User: The target is a polymerase nucleotidyl transferase domain-containing protein: MLTHDLIQAAVQKLVALAHPTRVILFGSYARGEAGEDSDIDLLVVEPRVENRGAEMVRLRRAIGRVGTGVDVLVYSEEEVARRGQVPGTVIYWALREGKTLYDARA

The starting antibody Fv is: VH: QVQLVQSGAEVKKPGASVKVSCKASGYTSRRVFTNWMRQAPGQGLEWMGWIMKTFAKKKYADKFQGRVTFTLDTSISTAYMELSRLRSDDTAVYYCARQDMLENVPDYWGQGTLVTVSS VL: DVVMTQSPLSLPVTLGQPASISCRSSQSLEVSEDDIYLHWYLQKPGQSPQLLIYKASNRASGVPDRFSGSGSGTDFTLKISRVEAEDVGVYYCMQAIQFPKTFGQGTKLEIK

The two are predicted to dock like this:
Amino acid sequence: MLTHDLIQAAVQKLVALAHPTRVILFGSYARGEAGEDSDIDLLVVEPRVENRGAEMVRLRRAIGRVGTGVDVLVYSEEEVARRGQVPGTVIYWALREGKTLYDARA
Amino acid sequence: QVQLVQSGAEVKKPGASVKVSCKASGYTSRRVFTNWMRQAPGQGLEWMGWIMKTFAKKKYADKFQGRVTFTLDTSISTAYMELSRLRSDDTAVYYCARQDMLENVPDYWGQGTLVTVSS
Amino acid sequence: DVVMTQSPLSLPVTLGQPASISCRSSQSLEVSEDDIYLHWYLQKPGQSPQLLIYKASNRASGVPDRFSGSGSGTDFTLKISRVEAEDVGVYYCMQAIQFPKTFGQGTKLEIK
Repeated sequence: MLTHDLIQAAVQKLVALAHPTRVILFGSYARGEAGEDSDIDLLVVEPRVENRGAEMVRLRRAIGRVGTGVDVLVYSEEEVARRGQVPGTVIYWALREGKTLYDARA
Repeated sequence: QVQLVQSGAEVKKPGASVKVSCKASGYTSRRVFTNWMRQAPGQGLEWMGWIMKTFAKKKYADKFQGRVTFTLDTSISTAYMELSRLRSDDTAVYYCARQDMLENVPDYWGQGTLVTVSS
Repeated sequence: DVVMTQSPLSLPVTLGQPASISCRSSQSLEVSEDDIYLHWYLQKPGQSPQLLIYKASNRASGVPDRFSGSGSGTDFTLKISRVEAEDVGVYYCMQAIQFPKTFGQGTKLEIK
């Protein structure tokens, strides 16, 4: 199964489970530098997030492994707007170097 | 429980290099930045830079650019800081600190590594 | 670089009395009301720094409620409602809004 197909399958599960506003691929897979030990890194942006830790666990368990590890970070749209301007945050770099794989308004 | 354990104290001569290790334990599921700071005897804290694996990014404070290198060995959960062309004013305690990606704050610090540079 | 200025630099306090430490930045550290990139650390004698307050007003895990932080923009305060002997050490503020990250000069709290 091609890497693109594995990522798309994970995104389809995330959309069904979280109803996100955006899903952004980042890290080595977004840069085209992934090795065999690389995880797929996904930023899931939701309208609201009540318990980030629990939501991240829920989504990771539902996706499982798709031929490699998948890491999921969850933030609300408000948090993305605030933190996306601070260079020391993961959100800042995910917005600038990541690939948007799903956008609810597109 | 998160813990950062650094390598032991070192004595170096001017012109040499030093490599300080920082091993994380109790840390299993979070993506983090590793920050490096130093503190000269009787002085305040100075940020040297950080490294993170996720974006393959490093940032060095301008003062150290060209002399410092940060690396990671994720297989053993260990970060490294190497400082070359040592001078006497590099004598300091060197600290690593984990930066919490969710709150963007250095929250756990290593115990510190004294590096003494003397002729 | 963002300059962080602490006052006082030396703070002798009687046990049980309140203490207050000021930190001022040369630029705003506030992105929004909930995202203020100013942190406070305590370095006890012979120890590494430990996080006390993050994002101006949030106590770190395990920090007693006698510690509180406040402020916004460029002007920040750390307060200790009743100083205890274990509070002795050097207090640092730090900004994390831009590179290089910078610390205040430190405030040495001592029991007189």

Where do they meet?

Advisor: All structures and binding effects here are computed predictions rather than measurements. Numbering is sequential along each chain; antibody residues carry VH or VL, and unprefixed residues are the target's. VH faces loop residues Phe26 and Gly88, strand residue Asp71, and a helix bearing Val90, Trp93 and Glu97. VL meets helical Arg82 and Arg83 and the following loop.

User: VH p.Thr54Leu replaces a CDR-H2 threonine lying against Phe26. Is binding increased, decreased or unchanged?

Advisor: Essentially unchanged, as predicted, so the start remains the baseline. Leucine keeps the Phe26 contact and a backbone hydrogen bond to target Arg31, apparently doing the same job.

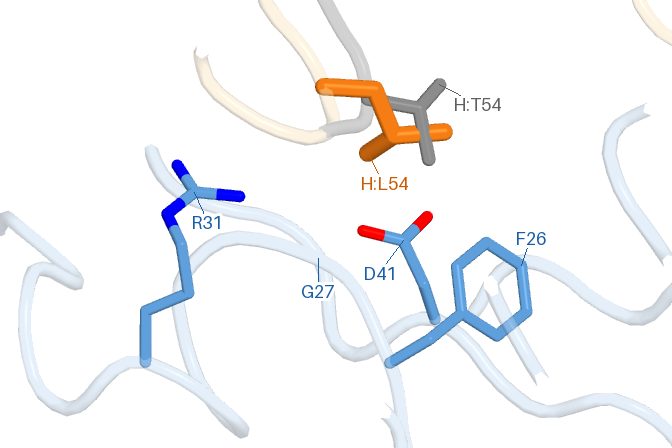
VH p.Thr54Leu is shown with the old side chain gray, the new one orange, and target residues, including Phe26 and Arg31, blue. Only one of the repeated predictions is pictured each time, with dashes for its possible hydrogen bonds; the description keeps to bonds found in a majority of the models.

User: VL p.Ser32Glu + p.Phe99Ser replaces a CDR-L1 serine hydrogen-bonded to Arg82 and a CDR-L3 ring resting on Pro87. Gain or loss?

Advisor: Seemingly a large loss in predicted binding. The mutant cannot be placed reliably on the target, so contacts offer no explanation.

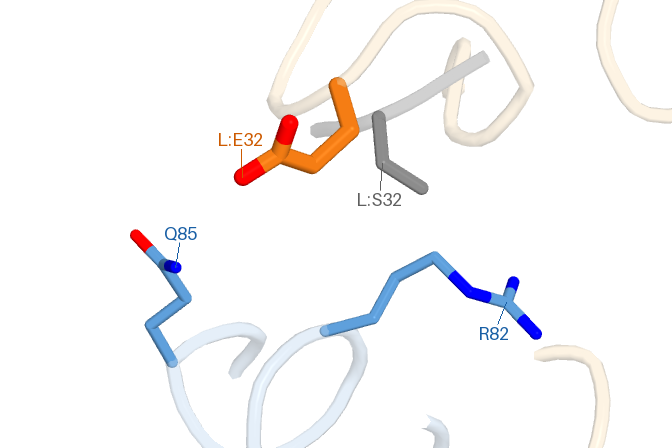
VL p.Ser32Glu is shown with target Arg82 and Gln85.

User: VH p.Arg31Tyr replaces a CDR-H1 arginine salt-bridged to Asp71. Does it reduce binding?

Advisor: No, predicted binding increases greatly, and this becomes the baseline. Tyrosine hydrogen-bonds to Asp41 and Asp71 and nestles against Phe26, Leu73 and Val90. It probably suits this mixed patch by offering a hydroxyl to the acids and a ring to the nonpolar residues.

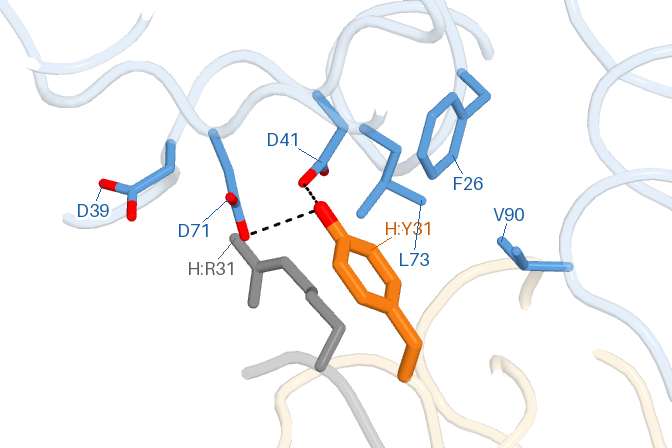
VH p.Arg31Tyr is shown with target Phe26, Asp41, Asp71, Leu73 and Val90.

User: In CDR-H3, VH Met101 touches Thr89, Val90 and Trp93, while VL Phe99 covers Pro87. How would you classify VH p.Met101Leu + VL p.Phe99Gly?

Advisor: Predicted binding is greatly decreased. Leucine retains a backbone hydrogen bond with Val90 but misses Trp93, glycine makes no lasting contact, and the antibody shifts. Lost packing at either position could be responsible.

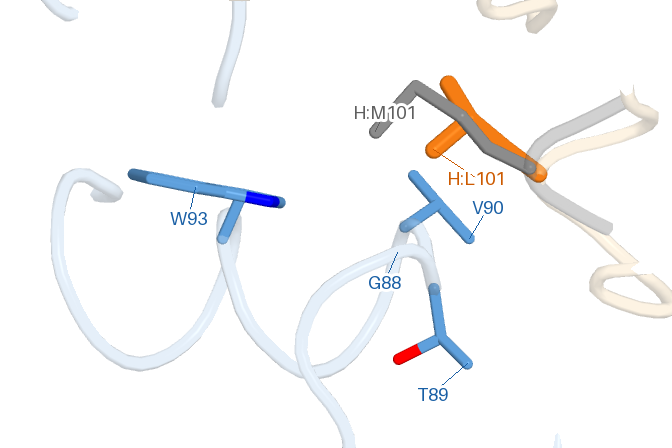
VH p.Met101Leu is shown with target Thr89, Val90 and Trp93.

User: VH p.Met101Lys + p.Asn104His changes that methionine and an asparagine touching Gly88. Is it a gain or a loss?

Advisor: Seemingly a heavy loss, as modelled. Lysine pairs with Asp71 and touches Leu73 and Val90, while histidine meets Thr89. The backbone bond with Val90 disappears and VH Tyr31 leaves Leu73 and Val90, which may outweigh the new salt bridge. Neither substitution is tested alone.

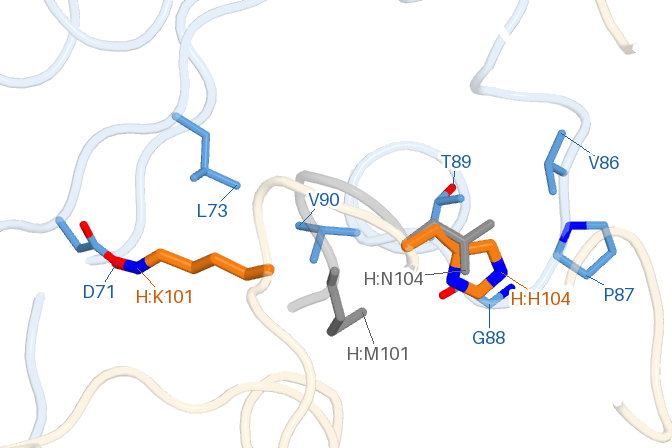
VH p.Met101Lys + p.Asn104His is shown near target Asp71, Thr89 and Val90, with the old binder overlaid on the new pose.

User: VH p.Thr54Met returns to the threonine beside Phe26. Does it weaken binding?

Advisor: No, computed binding improves, making this the baseline. Methionine keeps threonine's contacts and also reaches Asp41, although VH Tyr31 lets go of Asp71. A long, flexible side chain may fill this space better.

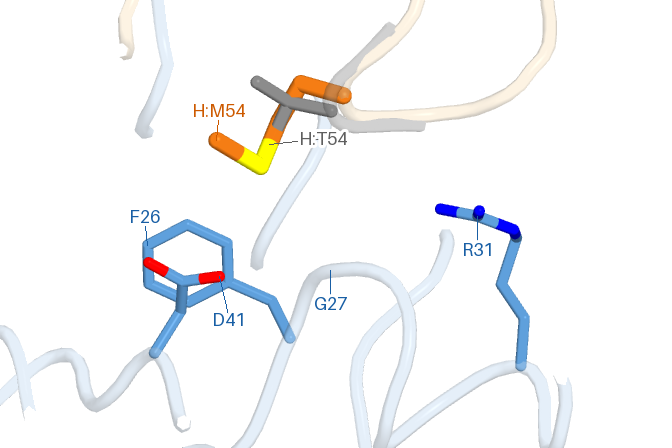
VH p.Thr54Met is shown with target Phe26, Arg31 and Asp41.

User: In CDR-H3, VH Asp100 grazes Gly88 and VH Leu102 rests on Leu73. Classify the effect of VH p.Asp100Gly + p.Leu102Gln.

Advisor: Sharply decreased binding is predicted. Glycine has no stable contact, glutamine lies against Tyr75, and VH Met101 loses Thr89. A looser loop, a lost nonpolar contact, or both could explain it.

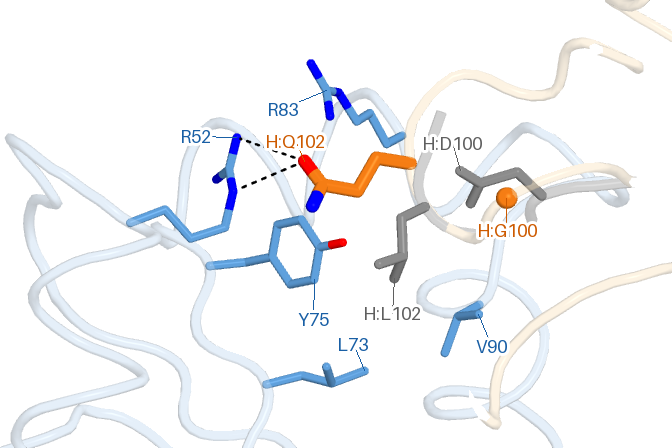
VH p.Asp100Gly + p.Leu102Gln is shown with target Leu73, Tyr75 and Arg83.

User: VL p.Ser32Gly + p.Lys101Leu replaces the serine against Arg82 and a CDR-L3 lysine with no regular target partner. Gain or loss, in your view?

Advisor: Seemingly a gain in predicted binding, and both join the baseline. Glycine only brushes Arg82 and leucine has no persistent contact, but VL Val31 now meets Val86 and VL Asp35 salt-bridges Arg82. The benefit may be indirect, and cannot be assigned to either substitution.

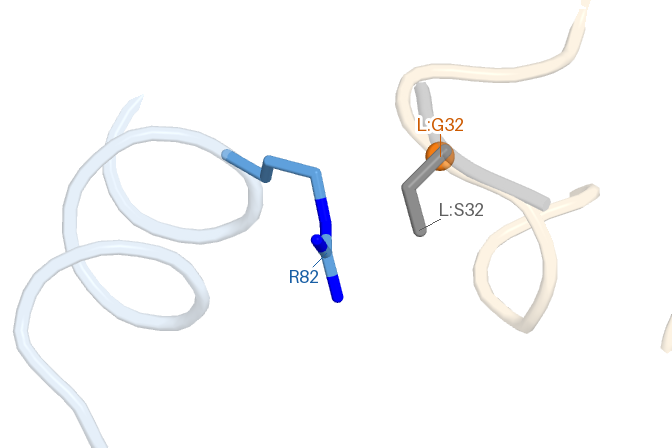
VL p.Ser32Gly is shown with target Arg82.

User: VH Met54 touches Phe26 and Asp41, and VH Asn104 touches Gly88 and Thr89. Does VH p.Met54Gln + p.Asn104Glu reduce binding?

Advisor: Yes, the prediction is weaker binding. Glutamine hydrogen-bonds to Asp41 but leaves Phe26; glutamate pairs with Arg83 but leaves Gly88. Together, the polar gains may not repay the lost packing.

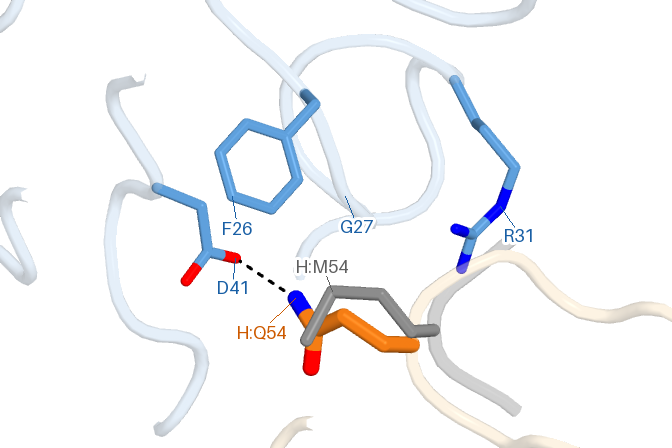
VH p.Met54Gln is shown with target Phe26, Arg31 and Asp41.

User: VH p.Tyr31Val replaces the tyrosine contacting Phe26, Asp41, Leu73 and Val90. Increased, decreased or unchanged?

Advisor: Greatly decreased, by prediction. Valine holds no target residue, and VH Met101 loses its backbone bond with Val90. Valine is probably too short for this patch, and it has no hydroxyl.

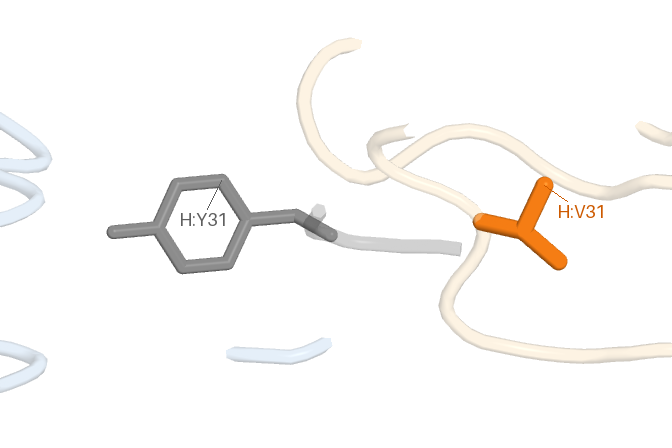
VH p.Tyr31Val is shown with the old binder overlaid on the new pose and no target residue near enough to draw.

User: VL p.Gly32Leu enlarges the glycine that skims Arg82. Is that a gain or a loss?

Advisor: Seemingly neither; a predicted wash, so glycine stays. Leucine reaches Glu78, Glu79 and Arg82, but VL Asp35 loses its bridge to Arg82, perhaps cancelling any benefit.

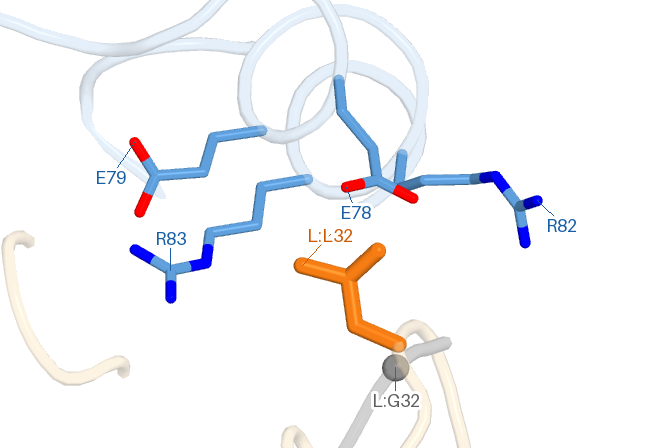
VL p.Gly32Leu is shown with target Glu78, Glu79 and Arg82.

User: VH p.Met52Trp replaces a CDR-H2 methionine leaning on Trp93. Does it reduce binding?

Advisor: Yes, modelled binding falls. Tryptophan still meets Trp93, but VH Phe55 loses Glu97 and VH Ala56 loses target Arg31, suggesting that the bulk disturbs the loop's fit.

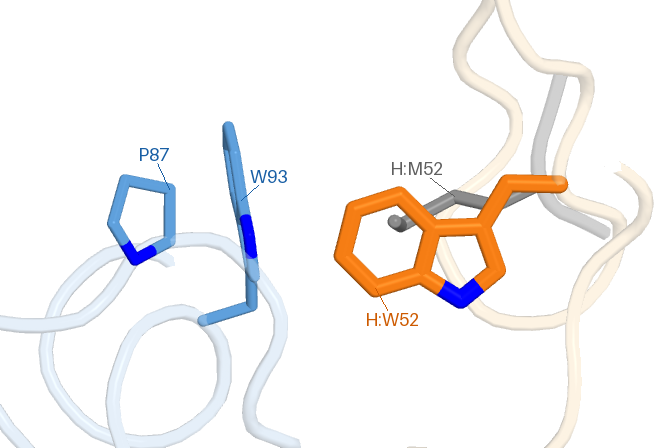
VH p.Met52Trp is shown with target Pro87 and Trp93.

User: VH p.Met54Leu + VL p.Gly32Ser changes the methionine on Phe26 and Asp41 and the glycine near Arg82. How do you classify it?

Advisor: Predicted binding is about unchanged, and the baseline stands. Leucine keeps only the backbone bond to target Arg31, while serine rests against Arg82. Unless their effects offset, neither VH Met54 nor VL Gly32 seems essential here.

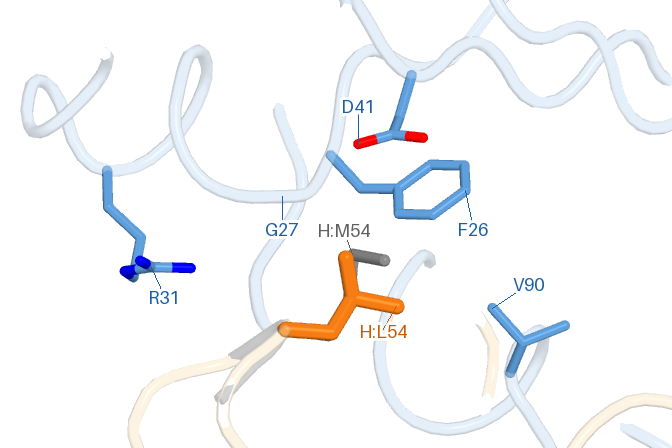
VH p.Met54Leu is shown with target Phe26, Arg31 and Asp41.

User: VH p.Arg30Tyr replaces a CDR-H1 arginine salt-bridged to Asp39, Asp41 and Asp71. Gain or loss?

Advisor: Seemingly a wash in computed binding, so arginine stays. Tyrosine lies against Asp41 and Asp71 and hydrogen-bonds to Asp41, while VH Tyr31 loses that bond. The new contacts may compensate for the salt bridges.

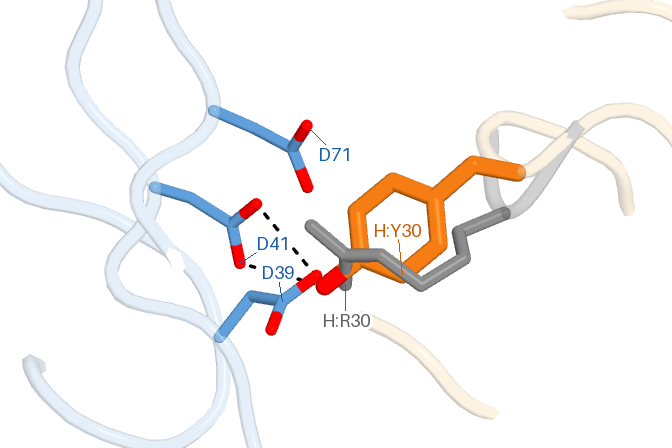
VH p.Arg30Tyr is shown with target Asp39, Asp41 and Asp71.

User: VL p.Tyr37Phe removes the hydroxyl from a CDR-L1 ring on Val86. Is binding reduced?

Advisor: No, it is expected to hold, and the baseline is retained. Phenylalanine also touches Val86, so the hydroxyl probably adds little.

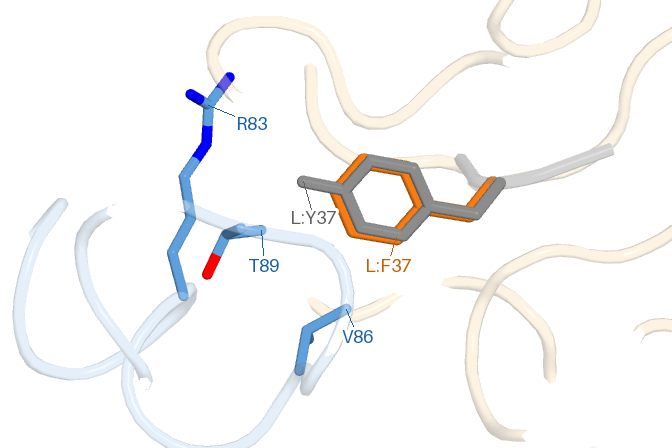
VL p.Tyr37Phe is shown with target Arg83, Val86 and Thr89.

User: VL p.Val31Asp replaces a CDR-L1 valine against Arg82 and Val86. Is binding increased, decreased or unchanged?

Advisor: Roughly unchanged in the prediction, so valine stays. Aspartate keeps both contacts and adds hydrogen bonds to Arg82 and the Arg83 backbone. The cost of stripping water from its charge may offset them.

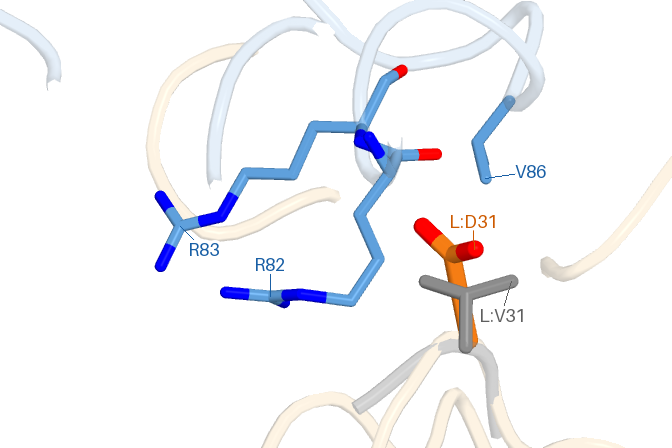
VL p.Val31Asp is shown with target Arg82, Arg83 and Val86.

User: Which design ranks highest overall?

Advisor: The one carrying VH p.Arg31Tyr + p.Thr54Met and VL p.Ser32Gly + p.Lys101Leu, predicted to bind far better than the start: VH: QVQLVQSGAEVKKPGASVKVSCKASGYTSRYVFTNWMRQAPGQGLEWMGWIMKMFAKKKYADKFQGRVTFTLDTSISTAYMELSRLRSDDTAVYYCARQDMLENVPDYWGQGTLVTVSS VL: DVVMTQSPLSLPVTLGQPASISCRSSQSLEVGEDDIYLHWYLQKPGQSPQLLIYKASNRASGVPDRFSGSGSGTDFTLKISRVEAEDVGVYYCMQAIQFPLTFGQGTKLEIK

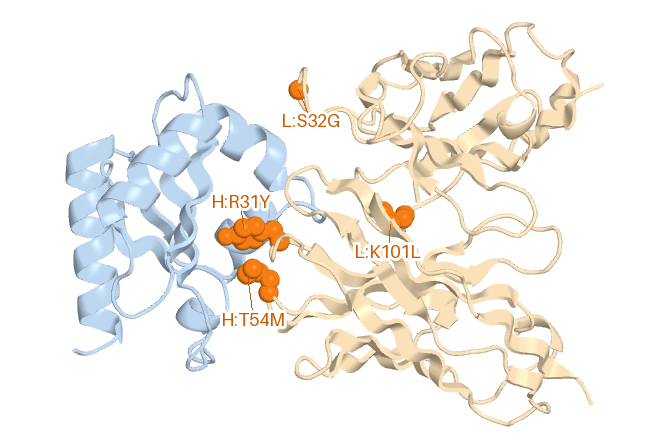
The final complex shows the target in pale blue, the binder in pale orange and the substituted side chains as orange spheres.

User: What does this target want from a binder?

Advisor: Above all, the predictions favor tyrosine at VH 31, with its ring against Phe26, Leu73 and Val90 and its hydroxyl at Asp41. In CDR-H2 they favor methionine at VH 52 beside Trp93 and at VH 54 beside Phe26, though leucine appears tolerable at the latter. Aromatic VH Phe55 and positive VH Lys57 also engage the Trp93 and Glu97 helix, but neither is varied.

On evidence from paired substitutions only, they favor keeping nonpolar VH Met101 on Val90, VH Leu102 on Leu73 and VL Phe99 on Pro87, along with VH Asp100 and VH Asn104. VL Gly32 and VL Leu101 help as a pair, while VH 30 and VL 31, 32 and 37 tolerate the single substitutions tried.

They argue against a short side chain at VH 31, extra bulk at VH 52, and trading nonpolar packing for polar contacts, even when a salt bridge results.